# Mutating a minibinder against BTBD19

The target was human BTB/POZ domain-containing protein 19 (BTBD19).

Target sequence: MEPLGLVVHGKAEPFSAALRSLVNNPRYSDVCFVVGQERQEVFAHRCLLACRCNFFQRLLGTEPGPGVPSPVVLSTVPTEAFLAVLEFLYTNSVKLYRHSVLEVLTAAVEYGLEELRELCLQFVVKVLDVDLVCEALQVAVTFGLGQLQERCVAFIEAHSQEALRTRGFLELSAAALLPLLRSDKLCVDEAELVRAARSWARVGAAVLERPVAEVAAPVVKELRLALLAPAELSALEEQNRQEPLIPVEQIVEAWKCHALRRGDEARGAPCRRRRGTLPREHHRFLDLSFK

Starting binder: SKIVFIRIWAWRHTPEMIIRYAWEEAREYAEEGYEVWIFIYGGTEEELRRIFEALKELLEKAGLKVRIEIKDGTIWIEARE

Predicted starting complex, target first:
């Protein structure tokens, strides 16, 4: 009869603490990262990085240079986020904070660290608030994180007026803004949504050095202009002359919807009210889709 | 050898600015002996194609050894002397 072997385990805490002591420690280090805009030096150990992370295995993966650690420049990742990644790679655990978790998540996606990515996603959902949600949405759209995107959109639908006033909203890409504008569940009157879109387009215009109308072009068809009261549509028309945002044809189609309310049906123009808003008097005569 | 990893958010810049930044960074670091890795995320398909074609031409004309791909809305560039 062959003897049976048994797996036995030492204490996890001293093992983890020993490895944690090597995070950003020049002792035994053989690679130096230069991290972020401040170009802070962070020391690391190739064997730990390569065995724990295929991205670093590929990035570092030939022989180390003679003597001096080879520099690796990571120009845009914040040092705090990079140190969190190292702690996870060395110890299989990391403390996450609301102020840095989106950068840690971004690094986890870039470095192909699937477990860290999932842990960050769970944490983001737990700490999601009005001031974080638009930045989280942008990250989700950029990297195709469908579950996070759905949670962010649902949160914004429930907190629409506050979310639309945040800096994070003004900094969204057009691709991240589109899911919001397509939502029937926003709790925002359409006139207010048009003003938010103009503010968004103004910020984008300043950053990209392009006309407001050009920045807005990918998203403006999602605005439901037929839902505006005639006075609101007239005010929009005057604003559009001074600062073009919306193609004149789209405004004309909204006027046609008003004019034909007891004649022909709307000609494919979306007249569907956002479900989080109160009906207004003019909706009763314009929006036949309510039926 | 030395390595530099550069991230660019495509939707925060014009295509012209991205092409210039990536070209200048790649050339400067490669002249200092770095292997250059550039990742460009989040542009429209049309913008990314424009950036891809321009950078491939510029980098190859400069005599750099270049690998460049578009995958899943991302441009990946590896360049060295």
């Amino acid at each position: 009869m062959e003897p049976l072997g048994l797996v036995v385990h030492g204490k996890a805490e001293p093992f983890s603490a020993a490895l944690r002591s090597l995070v950003n420690n020049p002792r035994y280090s053989d690679v130096c990262f230069v991290v972020g805009q401040e170009r802070q030096e962070v020391f690391a150990h190739r064997c730990l990085l390569a065995c724990r992370c295929n991205f670093f295995q590929r990035l570092l993966g030939t022989e180390p240079g003679p003597g001096v650690p080879s520099p690796v420049v990571l120009s845009t990742v914040p040092t705090e986020a990079f140190l969190a990644v190292l702690e996870f790679l060395y110890t299989n655990s990391v403390k996450l904070y609301r102020h840095s978790v989106l950068e840690v998540l971004t690094a986890a996606v870039e470095y192909g660290l699937e477990e860290l990515r999932e842990l960050c996603l769970q944490f983001v959902v737990k700490v999601l608030d009005v001031d974080l949600v638009c930045e989280a949405l942008q990250v989700a759209v950029t990297f195709g994180l469908g579950q996070l995107q759905e949670r962010c959109v649902a949160f914004i639908e429930a907190h629409s007026q506050e979310a639309l006033r945040t800096r994070g909203f003004l900094e969204l890409s057009a691709a991240a803004l589109l899911p919001l504008l397509r939502s029937d569940k926003l709790c925002v009157d359409e006139a207010e949504l048009v003003r938010a879109a103009r503010s968004w387009a103004r910020v984008g215009a300043a950053v990209l050095e392009r006309p407001v109308a050009e920045v807005a072009a990918p998203v403006v068809k999602e605005l439901r202009l037929a839902l505006l009261a005639p006075a609101e549509l007239s005010a929009l028309e005057e604003q559009n002359r001074q600062e073009p945002l919306i193609p004149v044809e789209q405004i004309v189609e909204a006027w046609k919807c008003h004019a034909l309310r007891r004649g022909d049906e709307a000609r494919g123009a979306p007249c569907r009210r956002r479900r989080g808003t109160l009906p207004r008097e003019h909706h009763r005569f314009l929006d036949l889709s309510f039926k | 050898s030395k390595i530099v990893f550069i991230r660019i958010w495509a939707w925060r810049h014009t295509p012209e600015m991205i092409i210039r930044y990536a070209w200048e960074e790649a050339r400067e670091y490669a002249e200092e002996g770095y292997e250059v890795w550039i990742f460009i995320y989040g542009g429209t398909e049309e913008e990314l194609r424009r950036i891809f074609e321009a950078l491939k031409e510029l980098l190859e004309k400069a005599g750099l050894k270049v690998r460049i791909e578009i995958k899943d809305g991302t441009i990946w560039i590896e360049a060295r002397e």

Nothing here was measured; every structure and outcome was a computed prediction.

## Round 1: K2Y, I3P, R7N

Binder Lys2 touched target Pro71. Binder Ile3 contacted target Leu59 and Val72 and paired its backbone with Pro71 and Val73, while binder Arg7 met target Thr76 and salt-bridged Glu103 and Glu110.

Swapping in these mutations was predicted to leave a far weaker binder, so the starting design remained the current lead. No reliable pose emerged. Proline lacks the amide hydrogen used in strand pairing, and asparagine lacks arginine's charge; either loss could have contributed.

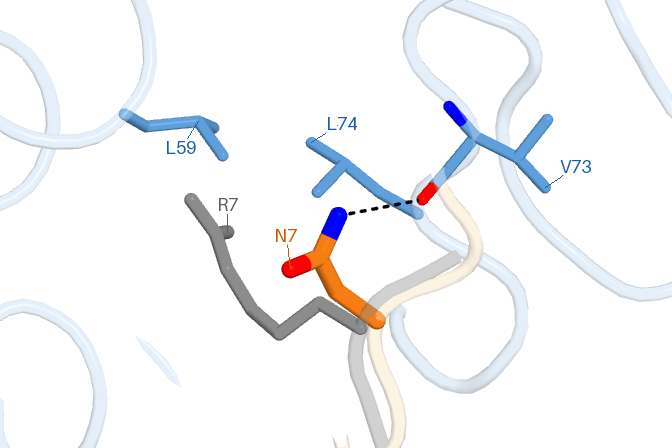
R7N near target Leu59, Val73 and Leu74 (blue), with the old binder overlaid on the new pose, the old side chain gray and the new orange. Throughout, dashed lines are the polar contacts of just the one model drawn; the discussion ignores those that don't recur across predictions.

## Round 2: A10L, T14S, M17R

Binder Thr14 touched target Leu208; binder Ala10 and Met17 had no consistent partners.

Once these mutations were introduced, the predicted interaction strengthened slightly, giving a new lead. Binder Ser14 kept the same partner, Leu10 found none, and Arg17 salt-bridged target Glu209. That charge pairing plausibly helped, though it was not tested alone.

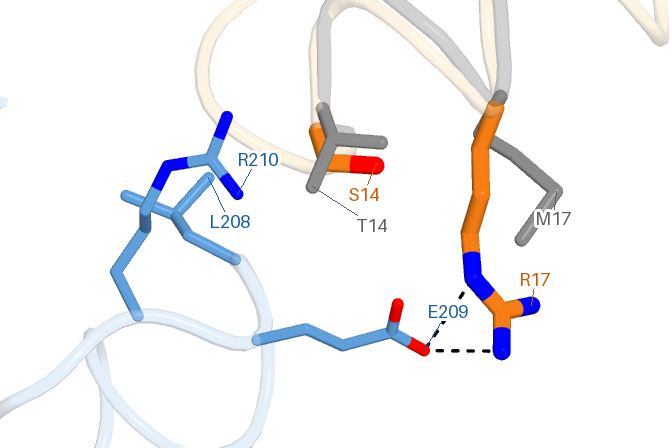
T14S and M17R beside target Leu208, Glu209 and Arg210.

## Round 3: L10A, R12L, W23L

Binder Arg12 grazed target Val207 and Leu208; binder Leu10 and Trp23 made no lasting contact.

With these mutations engineered in, the target was predicted to find the binder probably a looser partner, and they were dropped. Binder Leu12 grazed the same residues, while Ala10 and Leu23 stayed unengaged, leaving the result unexplained.

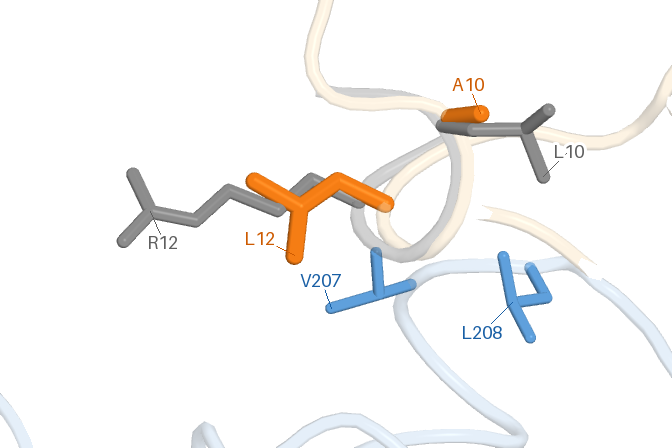
R12L and L10A with target Val207 and Leu208.

## Round 4: I3L, L10A, E47L

In the current lead, binder Ile3 touched target Leu59 and paired with the Val73 backbone. Binder Leu10 and Glu47 lacked stable contacts.

The variant's predicted grip tightened, and it became the current lead. Binder Leu3 added target Val72 packing and a backbone bond to Pro71, and binder Ala10 brushed target Leu208. Fuller strand pairing may have helped, but isoleucine had made those same contacts in the starting design.

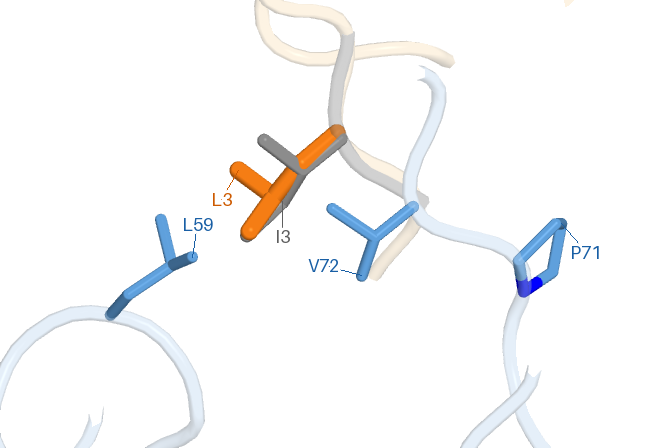
I3L beside target Leu59, Pro71 and Val72.

## Round 5: F5L, S14Q, R17N

Binder Phe5 nestled among target Phe55, Leu59, Val72 and Leu74. Binder Ser14 touched target Leu208 and hydrogen-bonded to Glu209, which binder Arg17 salt-bridged.

These mutations in the binder: predicted to bind far more poorly than the current lead, and discarded. Binder Leu5 kept its backbone bonds but lost target Leu59 and Val72. Binder Asn17 lost the salt bridge, and Gln14 shifted to target Arg210. Reduced hydrophobic packing and lost charge pairing were both plausible causes.

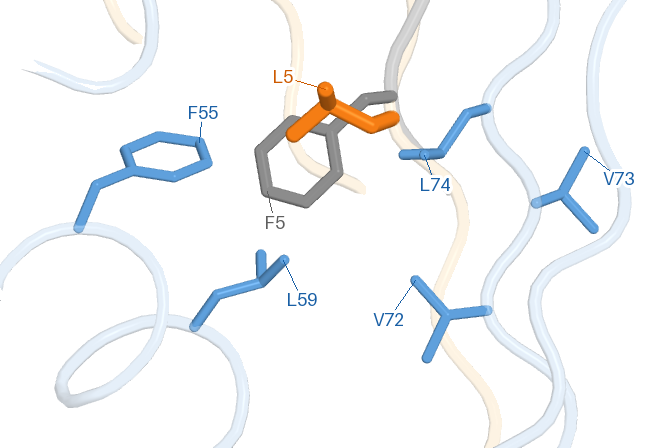
F5L among target Phe55, Leu59, Val72, Val73 and Leu74.

## Round 6: L3F, L47E

Binder Leu3 rested against target Leu59 and Val72; binder Leu47 had no regular partner.

Swapping in this pair was predicted to leave about as good a binder, so the current lead stood. Binder Phe3 kept the packing and backbone bonds, suggesting room for different hydrophobic shapes. Binder Glu47 only skimmed target Arg210.

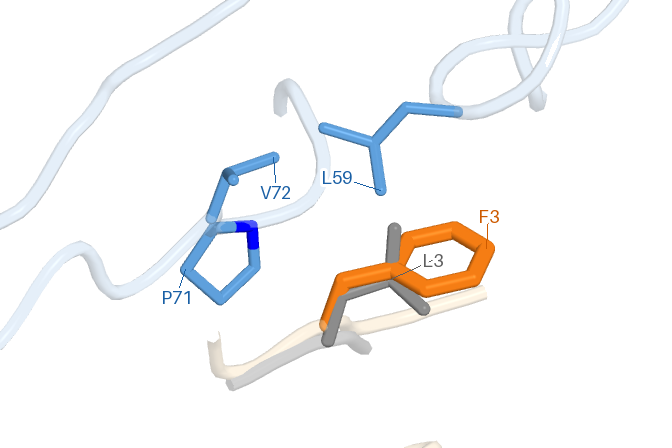
L3F beside target Leu59, Pro71 and Val72.

## Round 7: L3I, Y29W, L47E, R67E, W76Y

Binder Leu3 contacted target Leu59 and Val72, and binder Tyr29 hydrogen-bonded to target Arg39. The other three residues made no sustained contact.

Once these mutations were introduced, the modelled interaction strengthened slightly, and all were carried forward. Binder Ile3 preserved leucine's contacts, and Trp29 lay against target Val73. Elsewhere, binder Phe39 reached target Phe55, and binder Glu78 salt-bridged target Arg58. These gains may have outweighed reduced contact with target Glu209, but no single mutation could be credited.

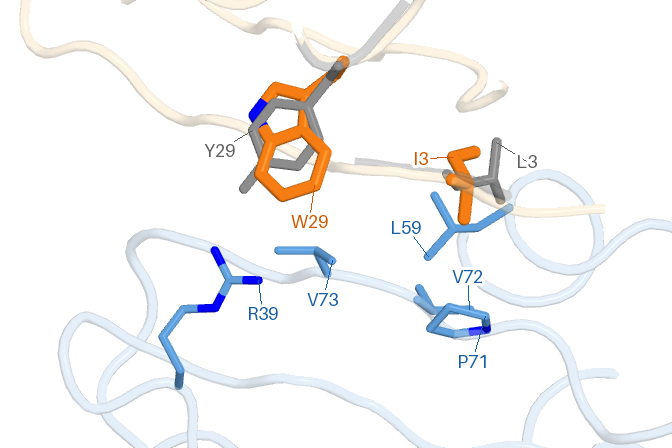
L3I and Y29W with target Arg39, Leu59, Pro71, Val72 and Val73.

## Round 8: W29Y, V36I

Binder Trp29 leaned on target Val73; binder Val36 had no steady partner.

With this pair engineered in, the target was expected to find an essentially unchanged partner, and neither mutation was kept. Binder Ile36 stayed unengaged, while Tyr29 touched target Val73 and hydrogen-bonded to Arg39. Either aromatic ring apparently served.

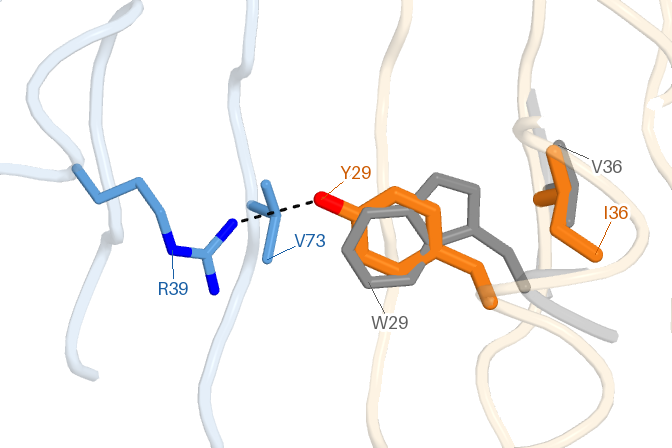
W29Y and V36I with target Arg39 and Val73.

## Round 9: F5Y, W29Y, E46D

Binder Phe5 contacted target Phe55, Leu74 and Glu110, and binder Trp29 touched target Val73. Binder Glu46 lacked a stable contact.

The variant's predicted grip neither tightened nor loosened appreciably, leaving the current lead in place. Binder Tyr5 kept the packing and hydrogen-bonded to target Glu110, but binder Tyr41 lost its own bond there, perhaps an even trade. Binder Tyr29 again reached target Arg39.

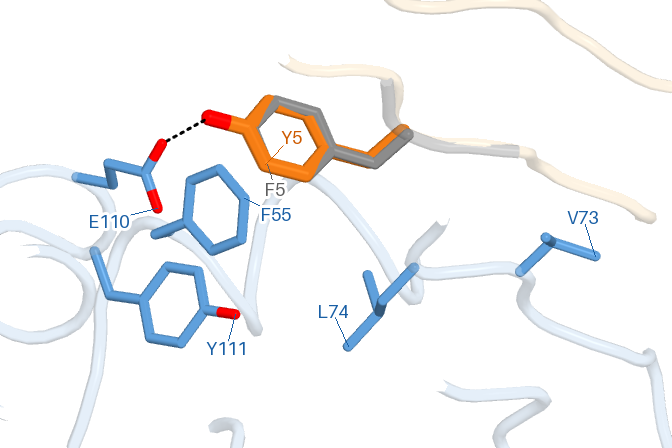
F5Y among target Phe55, Val73, Leu74, Glu110 and Tyr111.

## Round 10: Y34W

Binder Tyr34, in a loop, lay against target Pro71 and Val73.

Y34W in the binder: predicted to be on par with the current lead, and not retained. Binder Trp34 covered the same residues, while binder Trp29 lost target Val73. The larger ring seemed to add nothing overall.

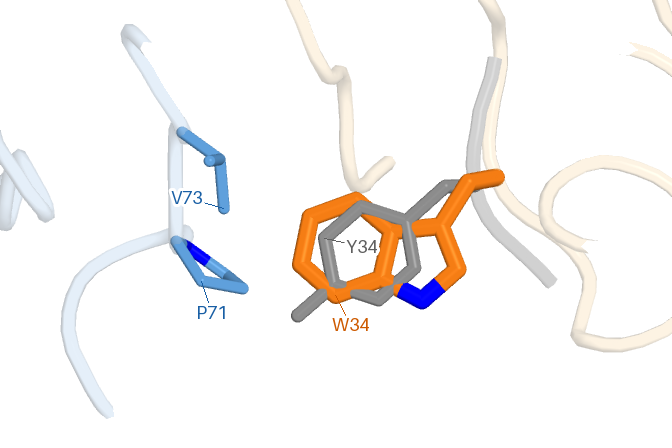
Y34W beside target Pro71 and Val73.

## Round 11: K2E, R12K, E47M

Binder Lys2 touched target Pro71. Binder Arg12 grazed target Val207 and Leu208, and binder Glu47 skimmed target Arg210.

Swapping in these mutations left an about equally good predicted binder, and the current lead stayed. Binder Glu2 traded target Pro71 for Ser70 and a salt bridge to Arg46, while binder Lys12 and Met47 remained marginal. Salt bridges must repay the cost of shedding water, which might explain the lack of gain.

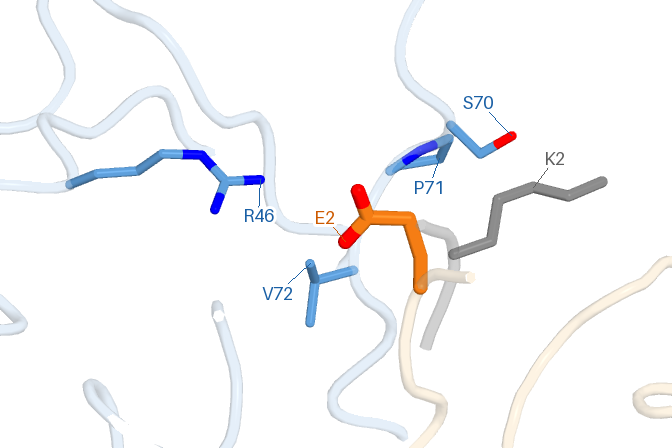
K2E with target Arg46, Ser70, Pro71 and Val72.

## Round 12: K2T

Binder Lys2, just before the first strand, rested on target Pro71.

Once K2T was introduced, the predicted interaction strengthened, making this the current lead. Binder Thr2 settled against target Ser70 and Val72, and binder Tyr34 hydrogen-bonded to the target Pro71 backbone. Threonine's short, branched side chain probably suited the strand's edge, reaching a valine that neither lysine nor glutamate had contacted.

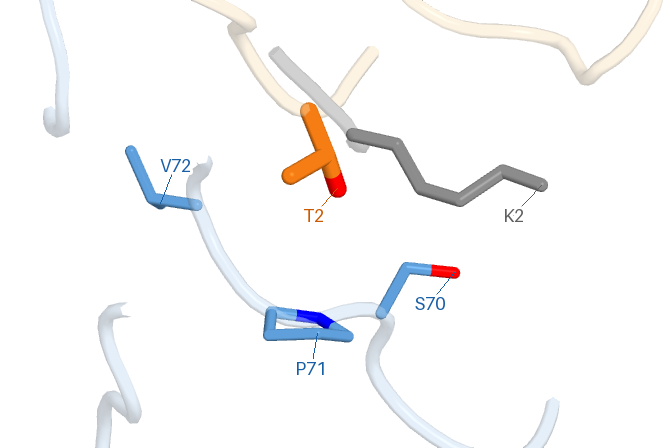
K2T beside target Ser70, Pro71 and Val72.

## Round 13: S1Q

Binder Ser1 only brushed target Thr62.

With S1Q engineered in, the target was predicted to find much the same partner, so it was set aside. Binder Gln1 held no contact, suggesting that this terminal residue contributed little.

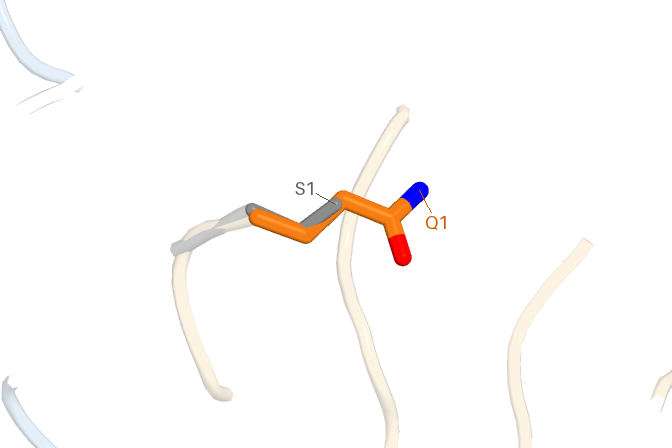
S1Q, with no target residue near enough to draw.

## Round 14: W11T

Binder Trp11, in a loop, spanned target Gln138, Thr142 and Ser173.

The predicted grip of the W11T variant loosened, and tryptophan was kept. Binder Thr11 touched only target Ser173, presumably being too small to cover the surface beneath the indole ring.

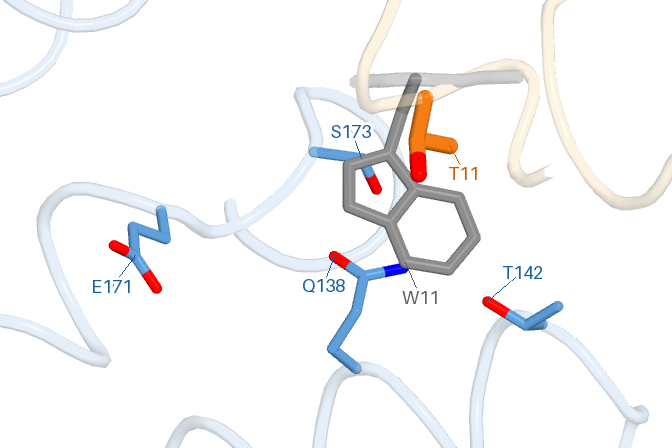
W11T with target Gln138, Thr142, Glu171 and Ser173.

## The final design and the target's preferences

The best design came from round 12 and was predicted to bind far better than the start. It carried K2T, T14S, M17R, Y29W, R67E and W76Y.

Final binder: STIVFIRIWAWRHSPERIIRYAWEEAREWAEEGYEVWIFIYGGTEEELRRIFEALKELLEKAGLKVEIEIKDGTIYIEARE

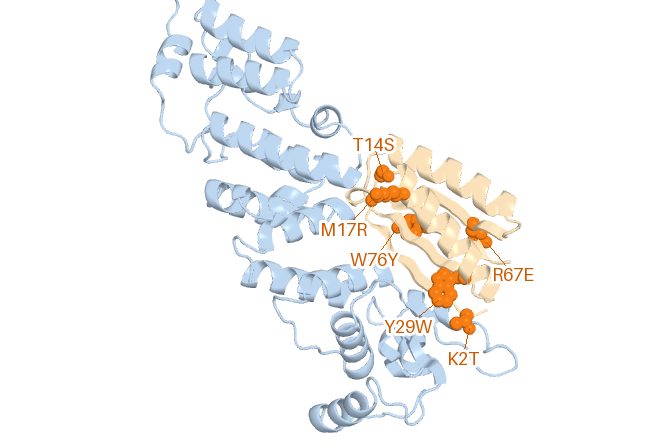
The final complex, with the target pale blue, the binder pale orange and side chains differing from the start as orange spheres.

The predictions favored a binder strand paired with target Val73 and Ser75. Along that stretch, the binder did well with threonine at position 2, a hydrophobic residue at 3 against target Leu59, and an aromatic ring at 5 against target Phe55 and Leu74. Binder Arg7 complemented target Glu103 and Glu110, as binder Arg17 did target Glu209, although neither was tested alone.

Aromatic side chains supplied much of the remaining modelled interface. Tryptophan outperformed threonine at binder position 11, while positions 29 and 34 accepted tyrosine or tryptophan over target Val73. Binder Trp9 and Tyr41 covered target Thr142 and Phe143, and binder Trp37 covered target Phe55, Arg58 and Leu59, but these were never varied.

The predictions argued against shrinking binder Trp11. Less certainly, because the mutations came in groups, they also disfavored proline in the pairing strand, leucine at position 5, and removing the positive charge at 7 or 17.